# A minibinder for a bacterial nuclear transport factor 2 family protein

The binder covers a mostly helical surface of this bacterial nuclear transport factor 2 family protein. A short helix offers isoleucine, leucine and glutamate side chains, a neighbouring helix presents a lysine and an alanine, and an acidic loop lies at one edge. The binder has 73 residues and meets this surface mainly through its first two helices.

Target sequence: MISRKAGDRFAREWEASWNSHDIDRIIGHYAEDVVLVSPIAGELLGDPEVRGIEPVRQYFTKGLQAYPDLRFEVLDVLCGVDSIVLHYVNQNGTRASEFMQLDPEGKVVRMVAHYSDTERGV

Starting binder: MKERLKTLARFLVAFEDEKEQKKFFENLAKYFSLEELDEIVEYAMDWAKSKGNDSFDTLNELKEEVIKELKNR

This is the structural model for those sequences.
Amino acid sequence: MISRKAGDRFAREWEASWNSHDIDRIIGHYAEDVVLVSPIAGELLGDPEVRGIEPVRQYFTKGLQAYPDLRFEVLDVLCGVDSIVLHYVNQNGTRASEFMQLDPEGKVVRMVAHYSDTERGV
Amino acid sequence: MKERLKTLARFLVAFEDEKEQKKFFENLAKYFSLEELDEIVEYAMDWAKSKGNDSFDTLNELKEEVIKELKNR
Repeated sequence: MISRKAGDRFAREWEASWNSHDIDRIIGHYAEDVVLVSPIAGELLGDPEVRGIEPVRQYFTKGLQAYPDLRFEVLDVLCGVDSIVLHYVNQNGTRASEFMQLDPEGKVVRMVAHYSDTERGV
Repeated sequence: MKERLKTLARFLVAFEDEKEQKKFFENLAKYFSLEELDEIVEYAMDWAKSKGNDSFDTLNELKEEVIKELKNR
């Protein structure tokens, strides 16, 4: 069971790492065998899964390049047994929720992204 | 949806390799209409121009090439 305190601490460090735009600090939250699942990756790369720490690092680096003004604000943290859900908003007002499966060291092994702007034809 | 199209456009510009961009258009065509693809290209050209990059005409030509190739399959 992930405690509320542990979840809040993870969320604050995750938020700070992204807002620093320091890719090494960001990637430090993720396991070597991480799998990122994102509708953006599906639409752009033809595969919604980005597998492994180095492909994820490159993907995140491109995201930072696409948005030099990127800034996240965590709005809520929901804690599960060995996972969390982060709910946050970005600099453009797009809301996101990310399910994050954590390993015993507290690193993200699987992340599933959900965005408020995903619905087609809206 | 406008925000998603802008996001995809910025990613497209961030991946500067023409072969990768062609592959990305092929993928985008599976999810988006021609009108949406035109919007993505317009956003991409605007973003690239704001960054001092003048390769925007190439992006539109690349989109048209990909659409033609998909129709020939």

All structures and outcomes here are computed, and none is measured in the lab. Each mutant carries one or more swaps in the binder and is compared with the working design, the best one up to that point.

## 1. Tyr31→Arg

Tyr31, in the binder's second helix, lies against target Gly42 and Glu43. The mutant is predicted to bind far more weakly and is dropped. Arginine hydrogen-bonds to the backbone of Glu43 but forms no salt bridge with it and leaves Gly42, while binder Arg4 loses its salt bridge to target Asp117. A flat ring probably covers this patch better than a flexible, charged chain.

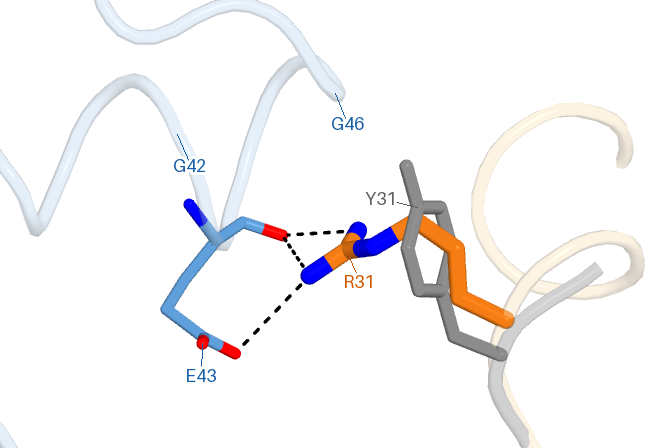
Tyr31→Arg beside target Gly42, Glu43 and Gly46, with the old binder laid onto the new pose, the old side chain gray, the new one orange and the target's residues blue. Here and below, any dashes link polar atoms that lie close in one sampled model; a bond that most other predictions lack is treated as absent in the text.

## 2. Arg4→Met, Phe15→Glu, Trp47→Ala

In the first helix, Arg4 forms salt bridges with target Glu43 and Asp117, and Phe15 rests on target Leu44 and Lys62. Trp47, in the third helix, touches target Pro68. The modelled interface deteriorates severely, and the swaps are discarded. No reliable binding position emerges. Losing a charge partner and two aromatic rings is plausibly costly, but the effects cannot be separated.

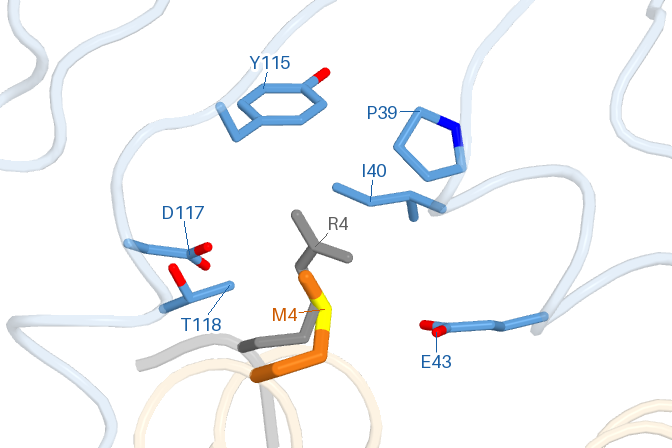
Arg4→Met, with target Ile40, Glu43, Asp117 and Thr118.

## 3. Phe32→Met

Phe32, in the loop after the second helix, leans on target Glu43. The predicted effect is strongly negative, so phenylalanine stays. Methionine makes no lasting contact with the target, and binder Arg4 loses its hold on target Ile40 and its salt bridge to Asp117. A rigid ring here may both cover Glu43 and steady the surrounding interface.

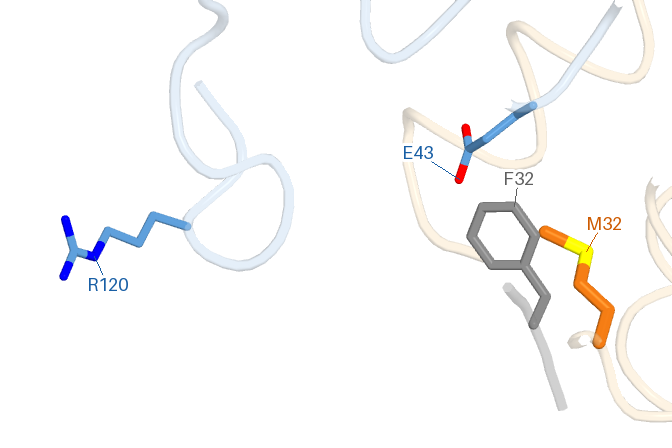
Phe32→Met, with target Glu43 and Arg120.

## 4. Thr58→Val

Thr58 sits in the binder's fourth helix, with no consistent target contact. This mutant is predicted to bind more tightly and becomes the working design. Valine also stays clear of the target, although binder Leu28 now reaches target Leu44. The contacts do not explain much here; replacing a hydroxyl with a methyl group may improve the binder's own packing.

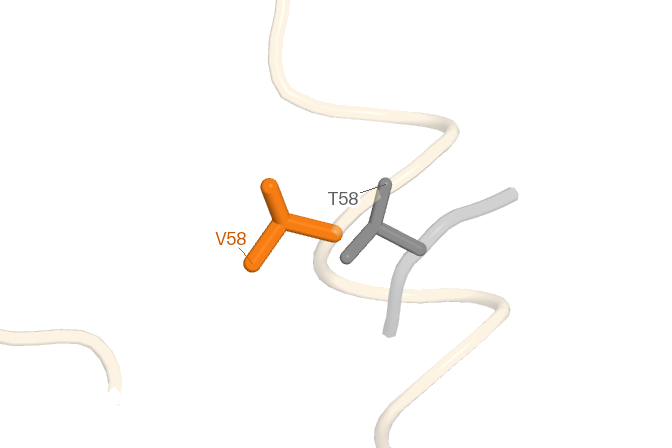
Thr58→Val, with no target residue near enough to be drawn.

## 5. Tyr31→Leu, Trp47→Phe, Glu65→Gln

Tyr31 covers target Gly42 and Glu43, Trp47 meets target Pro68, and binder Glu65, in the fourth helix, lies outside the interface. The combination is far inferior by the score and is set aside. Leu31 keeps only Glu43, Phe47 shifts to target Ala66, and binder Gln65 gains no contact. Removing the ring at 31 is a suspect, given mutant 1, but is not isolated here.

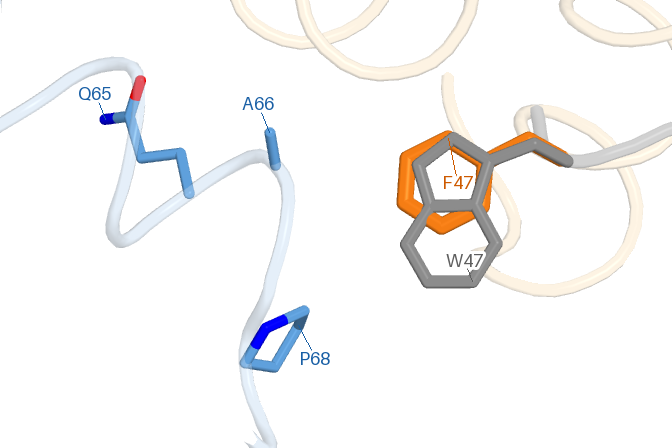
Trp47→Phe, with target Gln65, Ala66 and Pro68.

## 6. Arg10→Tyr, Tyr31→His, Phe32→Leu

Arg10, in the first helix, hydrogen-bonds to the backbone of target Ala66 and lies along Ala66 and Tyr67. Tyr31 and Phe32 both cover target Glu43. Predicted binding is much weaker, and the working design stands. The binder's placement becomes uncertain, leaving no contacts to interpret. Changing both rings over Glu43 could be responsible, as could losing the arginine.

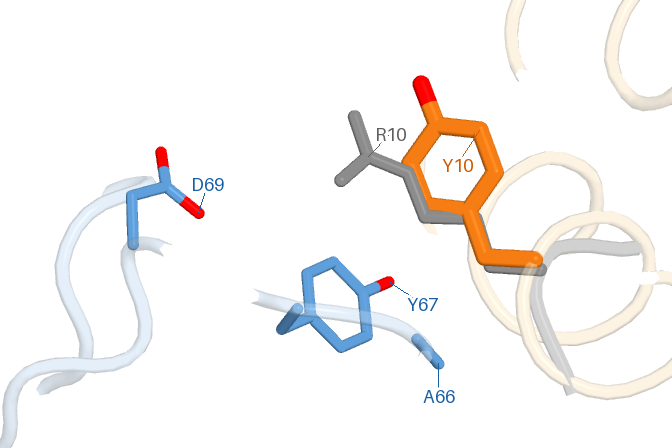
Arg10→Tyr, with target Ala66, Tyr67 and Asp69.

## 7. Leu8→Phe

Leu8, in the first helix, touches target Glu43. With this swap alone the modelled interface deteriorates sharply, so leucine is retained. The mutant has no dependable docked arrangement. A phenyl ring is probably too bulky for the space against the target's short helix.

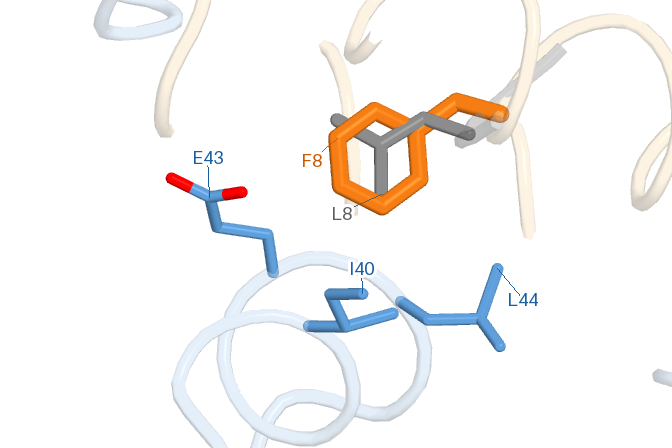
Leu8→Phe, with target Ile40, Glu43 and Leu44.

## 8. Glu3→Tyr, Phe15→His, Leu28→Ile

Glu3, early in the first helix, sits near the like charge of target Glu119. Phe15 contacts target Leu44 and Lys62, and Leu28, in the second helix, contacts target Glu43 and Leu44. The predicted effect is large and negative, and nothing carries forward. Without a trustworthy pose the cause is unclear, though any relief of charge repulsion at position 3 seems to be outweighed.

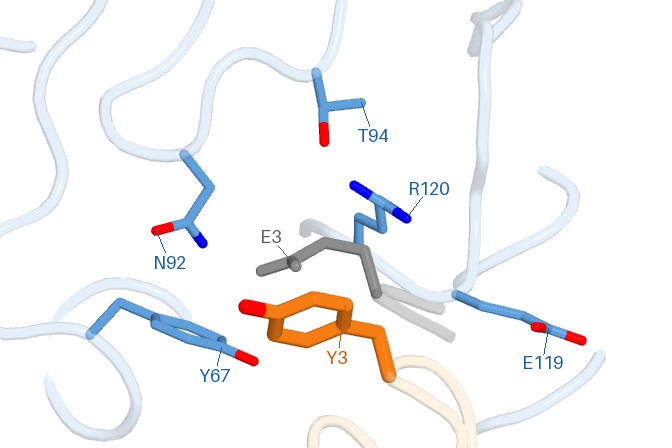
Glu3→Tyr, with target Tyr67, Asn92, Thr94 and Glu119.

## 9. Ala14→Val, Phe24→Met, Phe32→Tyr

Ala14, in the first helix, touches target Lys62 and hydrogen-bonds to it through its backbone. Phe24, in the second helix, rests on target Leu44 and Leu45, and Phe32 on target Glu43. The modelled interface improves, and all three swaps enter the working design.

Val14 keeps Lys62 and extends to target Gln65 and Ala66, Met24 holds only Leu44, and Tyr32 adds a hydrogen bond to Glu43 while still lying against it. Elsewhere, binder Trp47 moves from target Pro68 to Ala66, and Tyr31 leaves target Gly42. Fuller packing at 14 and the hydroxyl at 32 are both plausible contributors, but neither is tested alone.

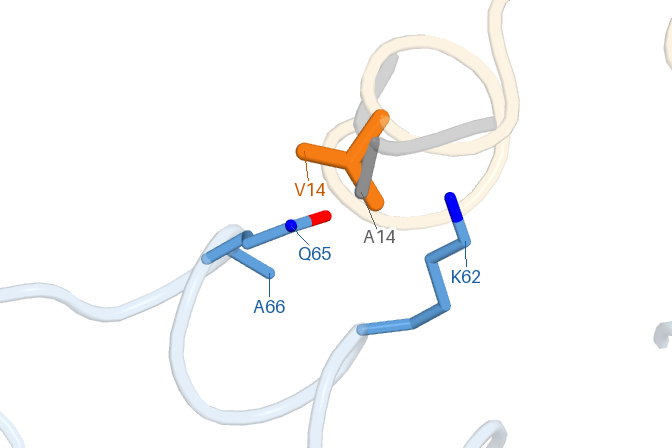
Ala14→Val, with target Lys62, Gln65 and Ala66.

## 10. Met24→Ala

Met24 contacts target Leu44. Predicted binding is essentially unchanged, and the working design keeps methionine. Alanine still reaches Leu44, and binder Phe15 picks up target Leu45, while Val14 loses its backbone hydrogen bond to target Lys62. Position 24 apparently does not need a large side chain.

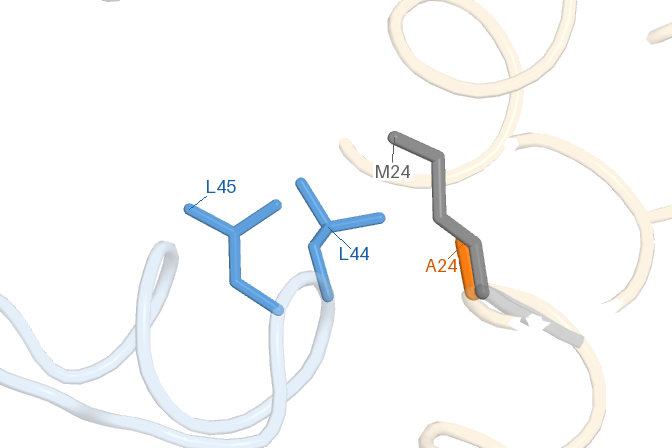
Met24→Ala, with target Leu44 and Leu45.

## 11. Phe11→Ile, Val14→Tyr, Glu36→Gln

Phe11, in the first helix, nestles among target Leu44, Tyr59, Lys62 and Gly63. Val14 spans target Lys62, Gln65 and Ala66, and Glu36, in the third helix, lies near the negative charge of target Glu119. The mutant is inferior by the score and is not kept. Ile11 reaches only Leu44, Tyr14 gives up Lys62 and hydrogen-bonds to the Gln65 backbone, and Gln36 merely grazes Glu119. Reduced packing around Lys62 is a likely cost, shared between positions 11 and 14.

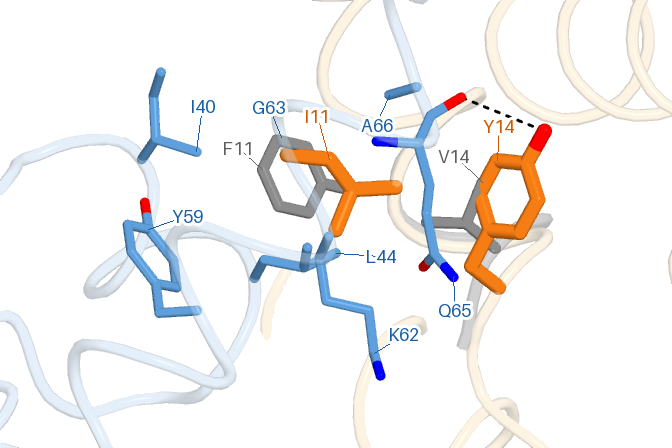
Phe11→Ile and Val14→Tyr, with target Leu44, Tyr59, Lys62, Gly63, Gln65 and Ala66.

## 12. Leu28→Ile, Tyr31→Phe, Lys51→Ile

Leu28 lies against target Glu43 and Leu44, Tyr31 against Glu43, and Lys51, in the third helix, has no regular target partner. Tighter binding is predicted, making this the working design. Ile28 keeps Leu44 and forms a backbone-to-backbone hydrogen bond with Glu43, Phe31 still covers Glu43, and Ile51 remains off the target. Binder Thr7 also gains target Ile40.

The binder may sit more snugly on the short helix, though no single swap can take the credit. Ile28 also appears in mutant 8, which shows how much an outcome can depend on the accompanying changes.

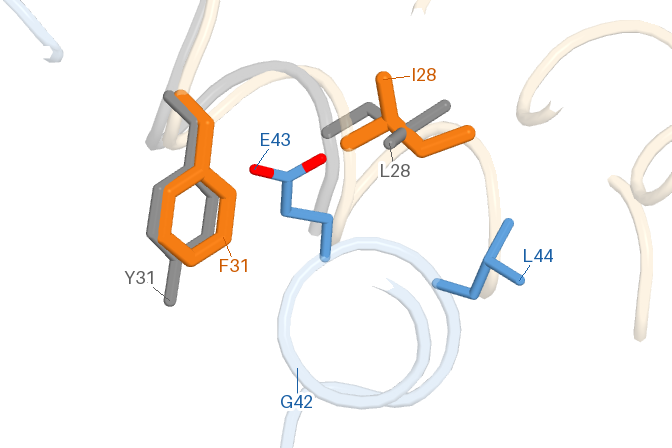
Tyr31→Phe and Leu28→Ile, with target Gly42, Glu43 and Leu44.

## 13. Arg4→His, Val14→Tyr, Met24→Phe

Arg4 bridges target Glu43 and Asp117 and touches Ile40 and Thr118. Val14 sits on target Lys62, Gln65 and Ala66, and Met24 on target Leu44. The modelled interface deteriorates greatly, and the mutant is rejected. It cannot be placed on the target with confidence. Histidine, shorter and mostly uncharged, is unlikely to replace arginine's salt bridges, and the two bulkier residues may add crowding.

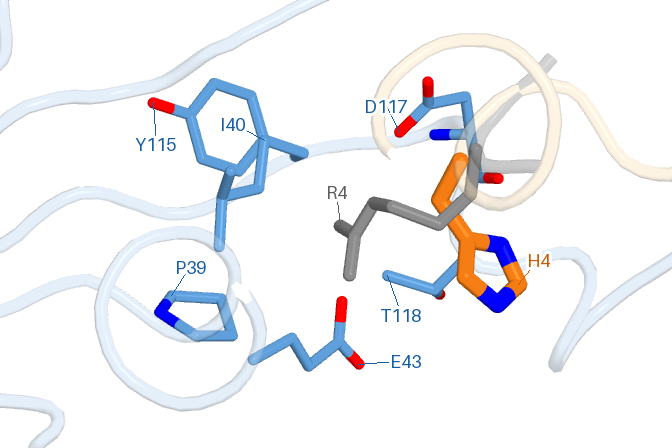
Arg4→His, with target Ile40, Glu43, Asp117 and Thr118.

## 14. Phe15→Leu

Phe15 now rests on target Lys62 alone. The leucine mutant is predicted to bind more weakly, so the ring stays. Leu15 only brushes Lys62, and farther away binder Lys2 and Arg4 lose some of their contact with the target's acidic loop. The broad phenyl face probably suits the lysine's long hydrocarbon chain better.

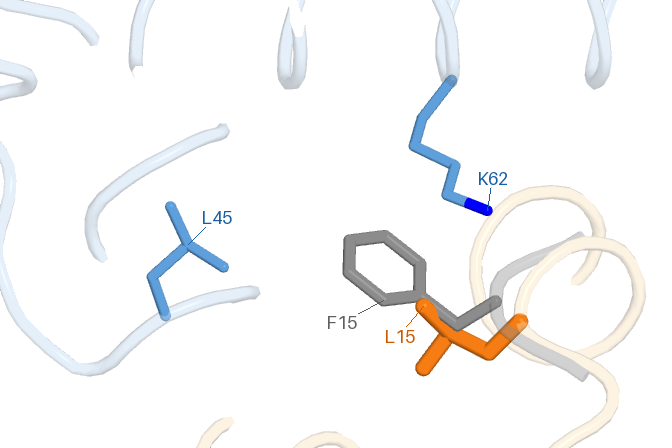
Phe15→Leu, with target Leu45 and Lys62.

## 15. Glu3→His

Glu3 currently touches target Asp117. By the score the mutant is about level with the working design, which is left as it is. His3 turns to target Asn92, while binder Lys2 loses its packing on target Glu119 and Arg4 loosens from Asp117. This edge position seems tolerant, and these small losses near the loop evidently need not be costly.

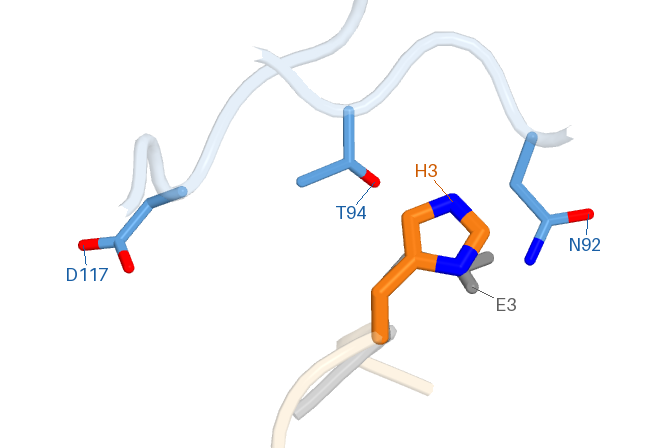
Glu3→His, with target Asn92, Thr94 and Asp117.

## 16. Lys19→Glu, Trp47→Phe, Lys68→Ala

Trp47 touches target Ala66, whereas binder Lys19 and Lys68, in the second and fourth helices, make no sustained target contact. The predicted effect is negative, and none of the swaps is adopted. Phe47 keeps Ala66, and the other two remain outside the interface. Binder Lys2 and Arg4 slip slightly from the acidic loop, but similar slippage is tolerated in mutant 15, so the contacts leave this result unexplained.

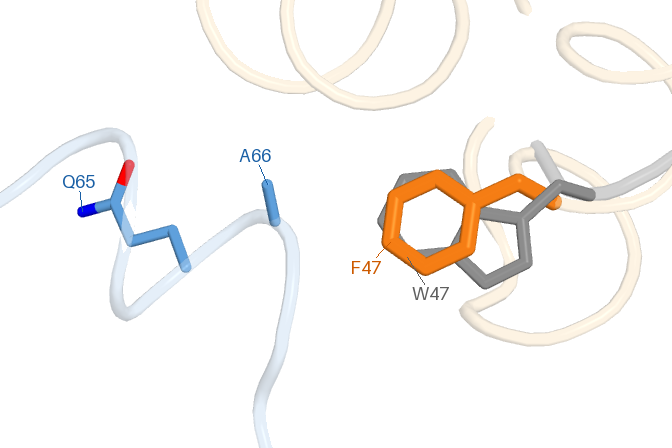
Trp47→Phe, with target Gln65 and Ala66.

## 17. Glu3→Lys, Arg4→His, Phe15→Gln

Glu3 contacts target Asp117, Arg4 pairs with target Glu43 and Asp117, and Phe15 lies on target Lys62. Weaker binding is predicted, and the working design is unchanged. Lys3 hydrogen-bonds to target Thr94 and the Asn92 backbone, but His4 retains only target Thr118, and Gln15 hardly reaches Lys62. The new polar contacts probably cannot repay the lost salt bridges and ring packing.

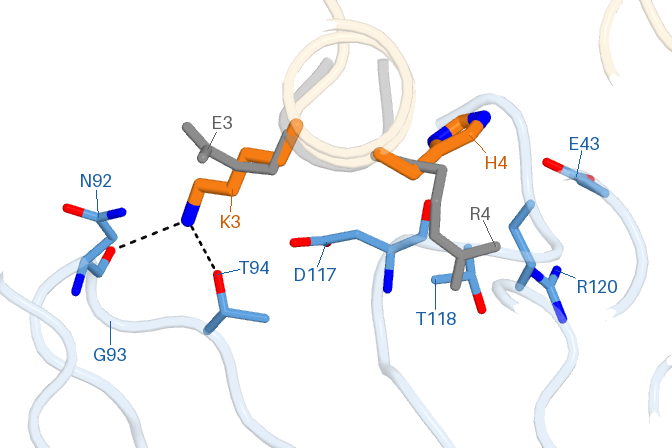
Arg4→His and Glu3→Lys, with target Glu43, Asn92, Thr94, Asp117 and Thr118.

## 18. Arg10→Tyr, Phe11→Tyr, Phe15→Leu

Arg10 lies along target Ala66 and Tyr67, hydrogen-bonding to the Ala66 backbone. Phe11 fits among target Leu44, Tyr59, Lys62, Gly63 and Ala66, and Phe15 adjoins Lys62. The mutant proves far inferior by the score and is discarded. Tyr10 keeps the packing without the hydrogen bond, Tyr11 loses Tyr59, and Leu15 still touches Lys62. Since Phe15→Leu alone costs less in mutant 14, one or both tyrosines likely add to the penalty.

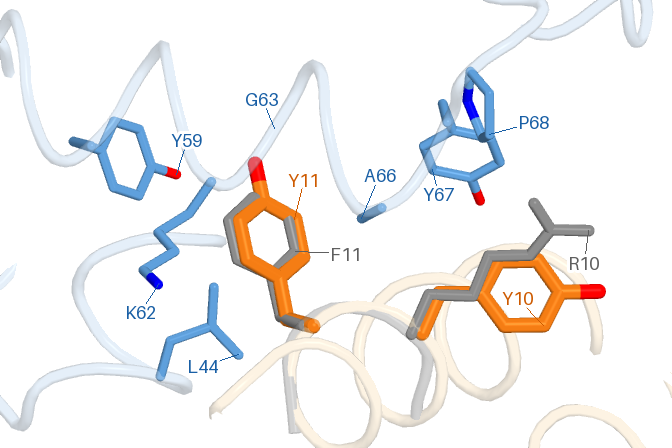
Phe11→Tyr and Arg10→Tyr, with target Leu44, Tyr59, Lys62, Gly63, Ala66 and Tyr67.

## The final design

Mutant 12 is the best overall. It carries Thr58→Val from mutant 4; Ala14→Val, Phe24→Met and Phe32→Tyr from mutant 9; and its own Leu28→Ile, Tyr31→Phe and Lys51→Ile. It is predicted to bind far more tightly than the starting binder, and its interface is modelled with confidence.

Final binder: MKERLKTLARFLVVFEDEKEQKKMFENIAKFYSLEELDEIVEYAMDWAKSIGNDSFDVLNELKEEVIKELKNR

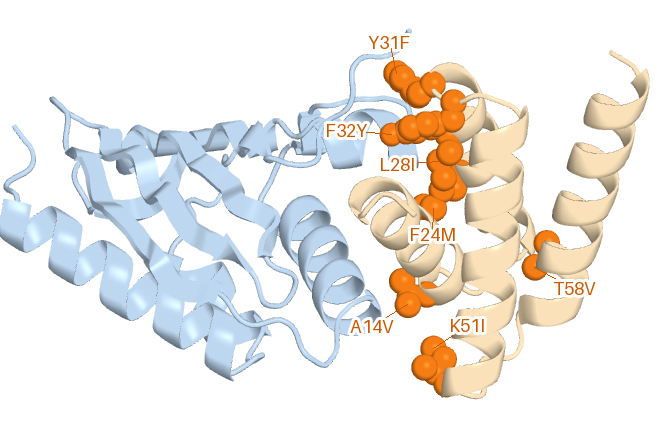
The final complex, with the target pale blue, the binder pale orange and the side chains that differ from the start as orange spheres.

## What this target wants from a binder

At the target's short helix, the predictions favor six-membered aromatic rings over Glu43, with Phe or Tyr at binder positions 31 and 32. Target Leu44 is met by hydrophobic side chains, Leu8 and Ile28, while position 24 can be as small as alanine. Binder Asn27, never varied, hydrogen-bonds to the backbone of target Leu44 and Leu45.

Along target Lys62 to Tyr67, the favored arrangement is phenylalanine at binder positions 11 and 15, a compact valine at 14, and hydrogen bonds from Thr7 and Arg10, with Trp47 alongside. Binder position 4 appears to need arginine's length and positive charge to span target Glu43 and Asp117. The evidence for positions 4, 10, 11, 14, 28 and 47 comes only from combined swaps, so it is less certain.

The single swaps argue most clearly against arginine at 31, methionine at 32, a bulky ring at 8 and, less severely, leucine at 15. The predictions favor preserving these close fits and making modest changes around them, including at positions such as 58 that lie away from the target.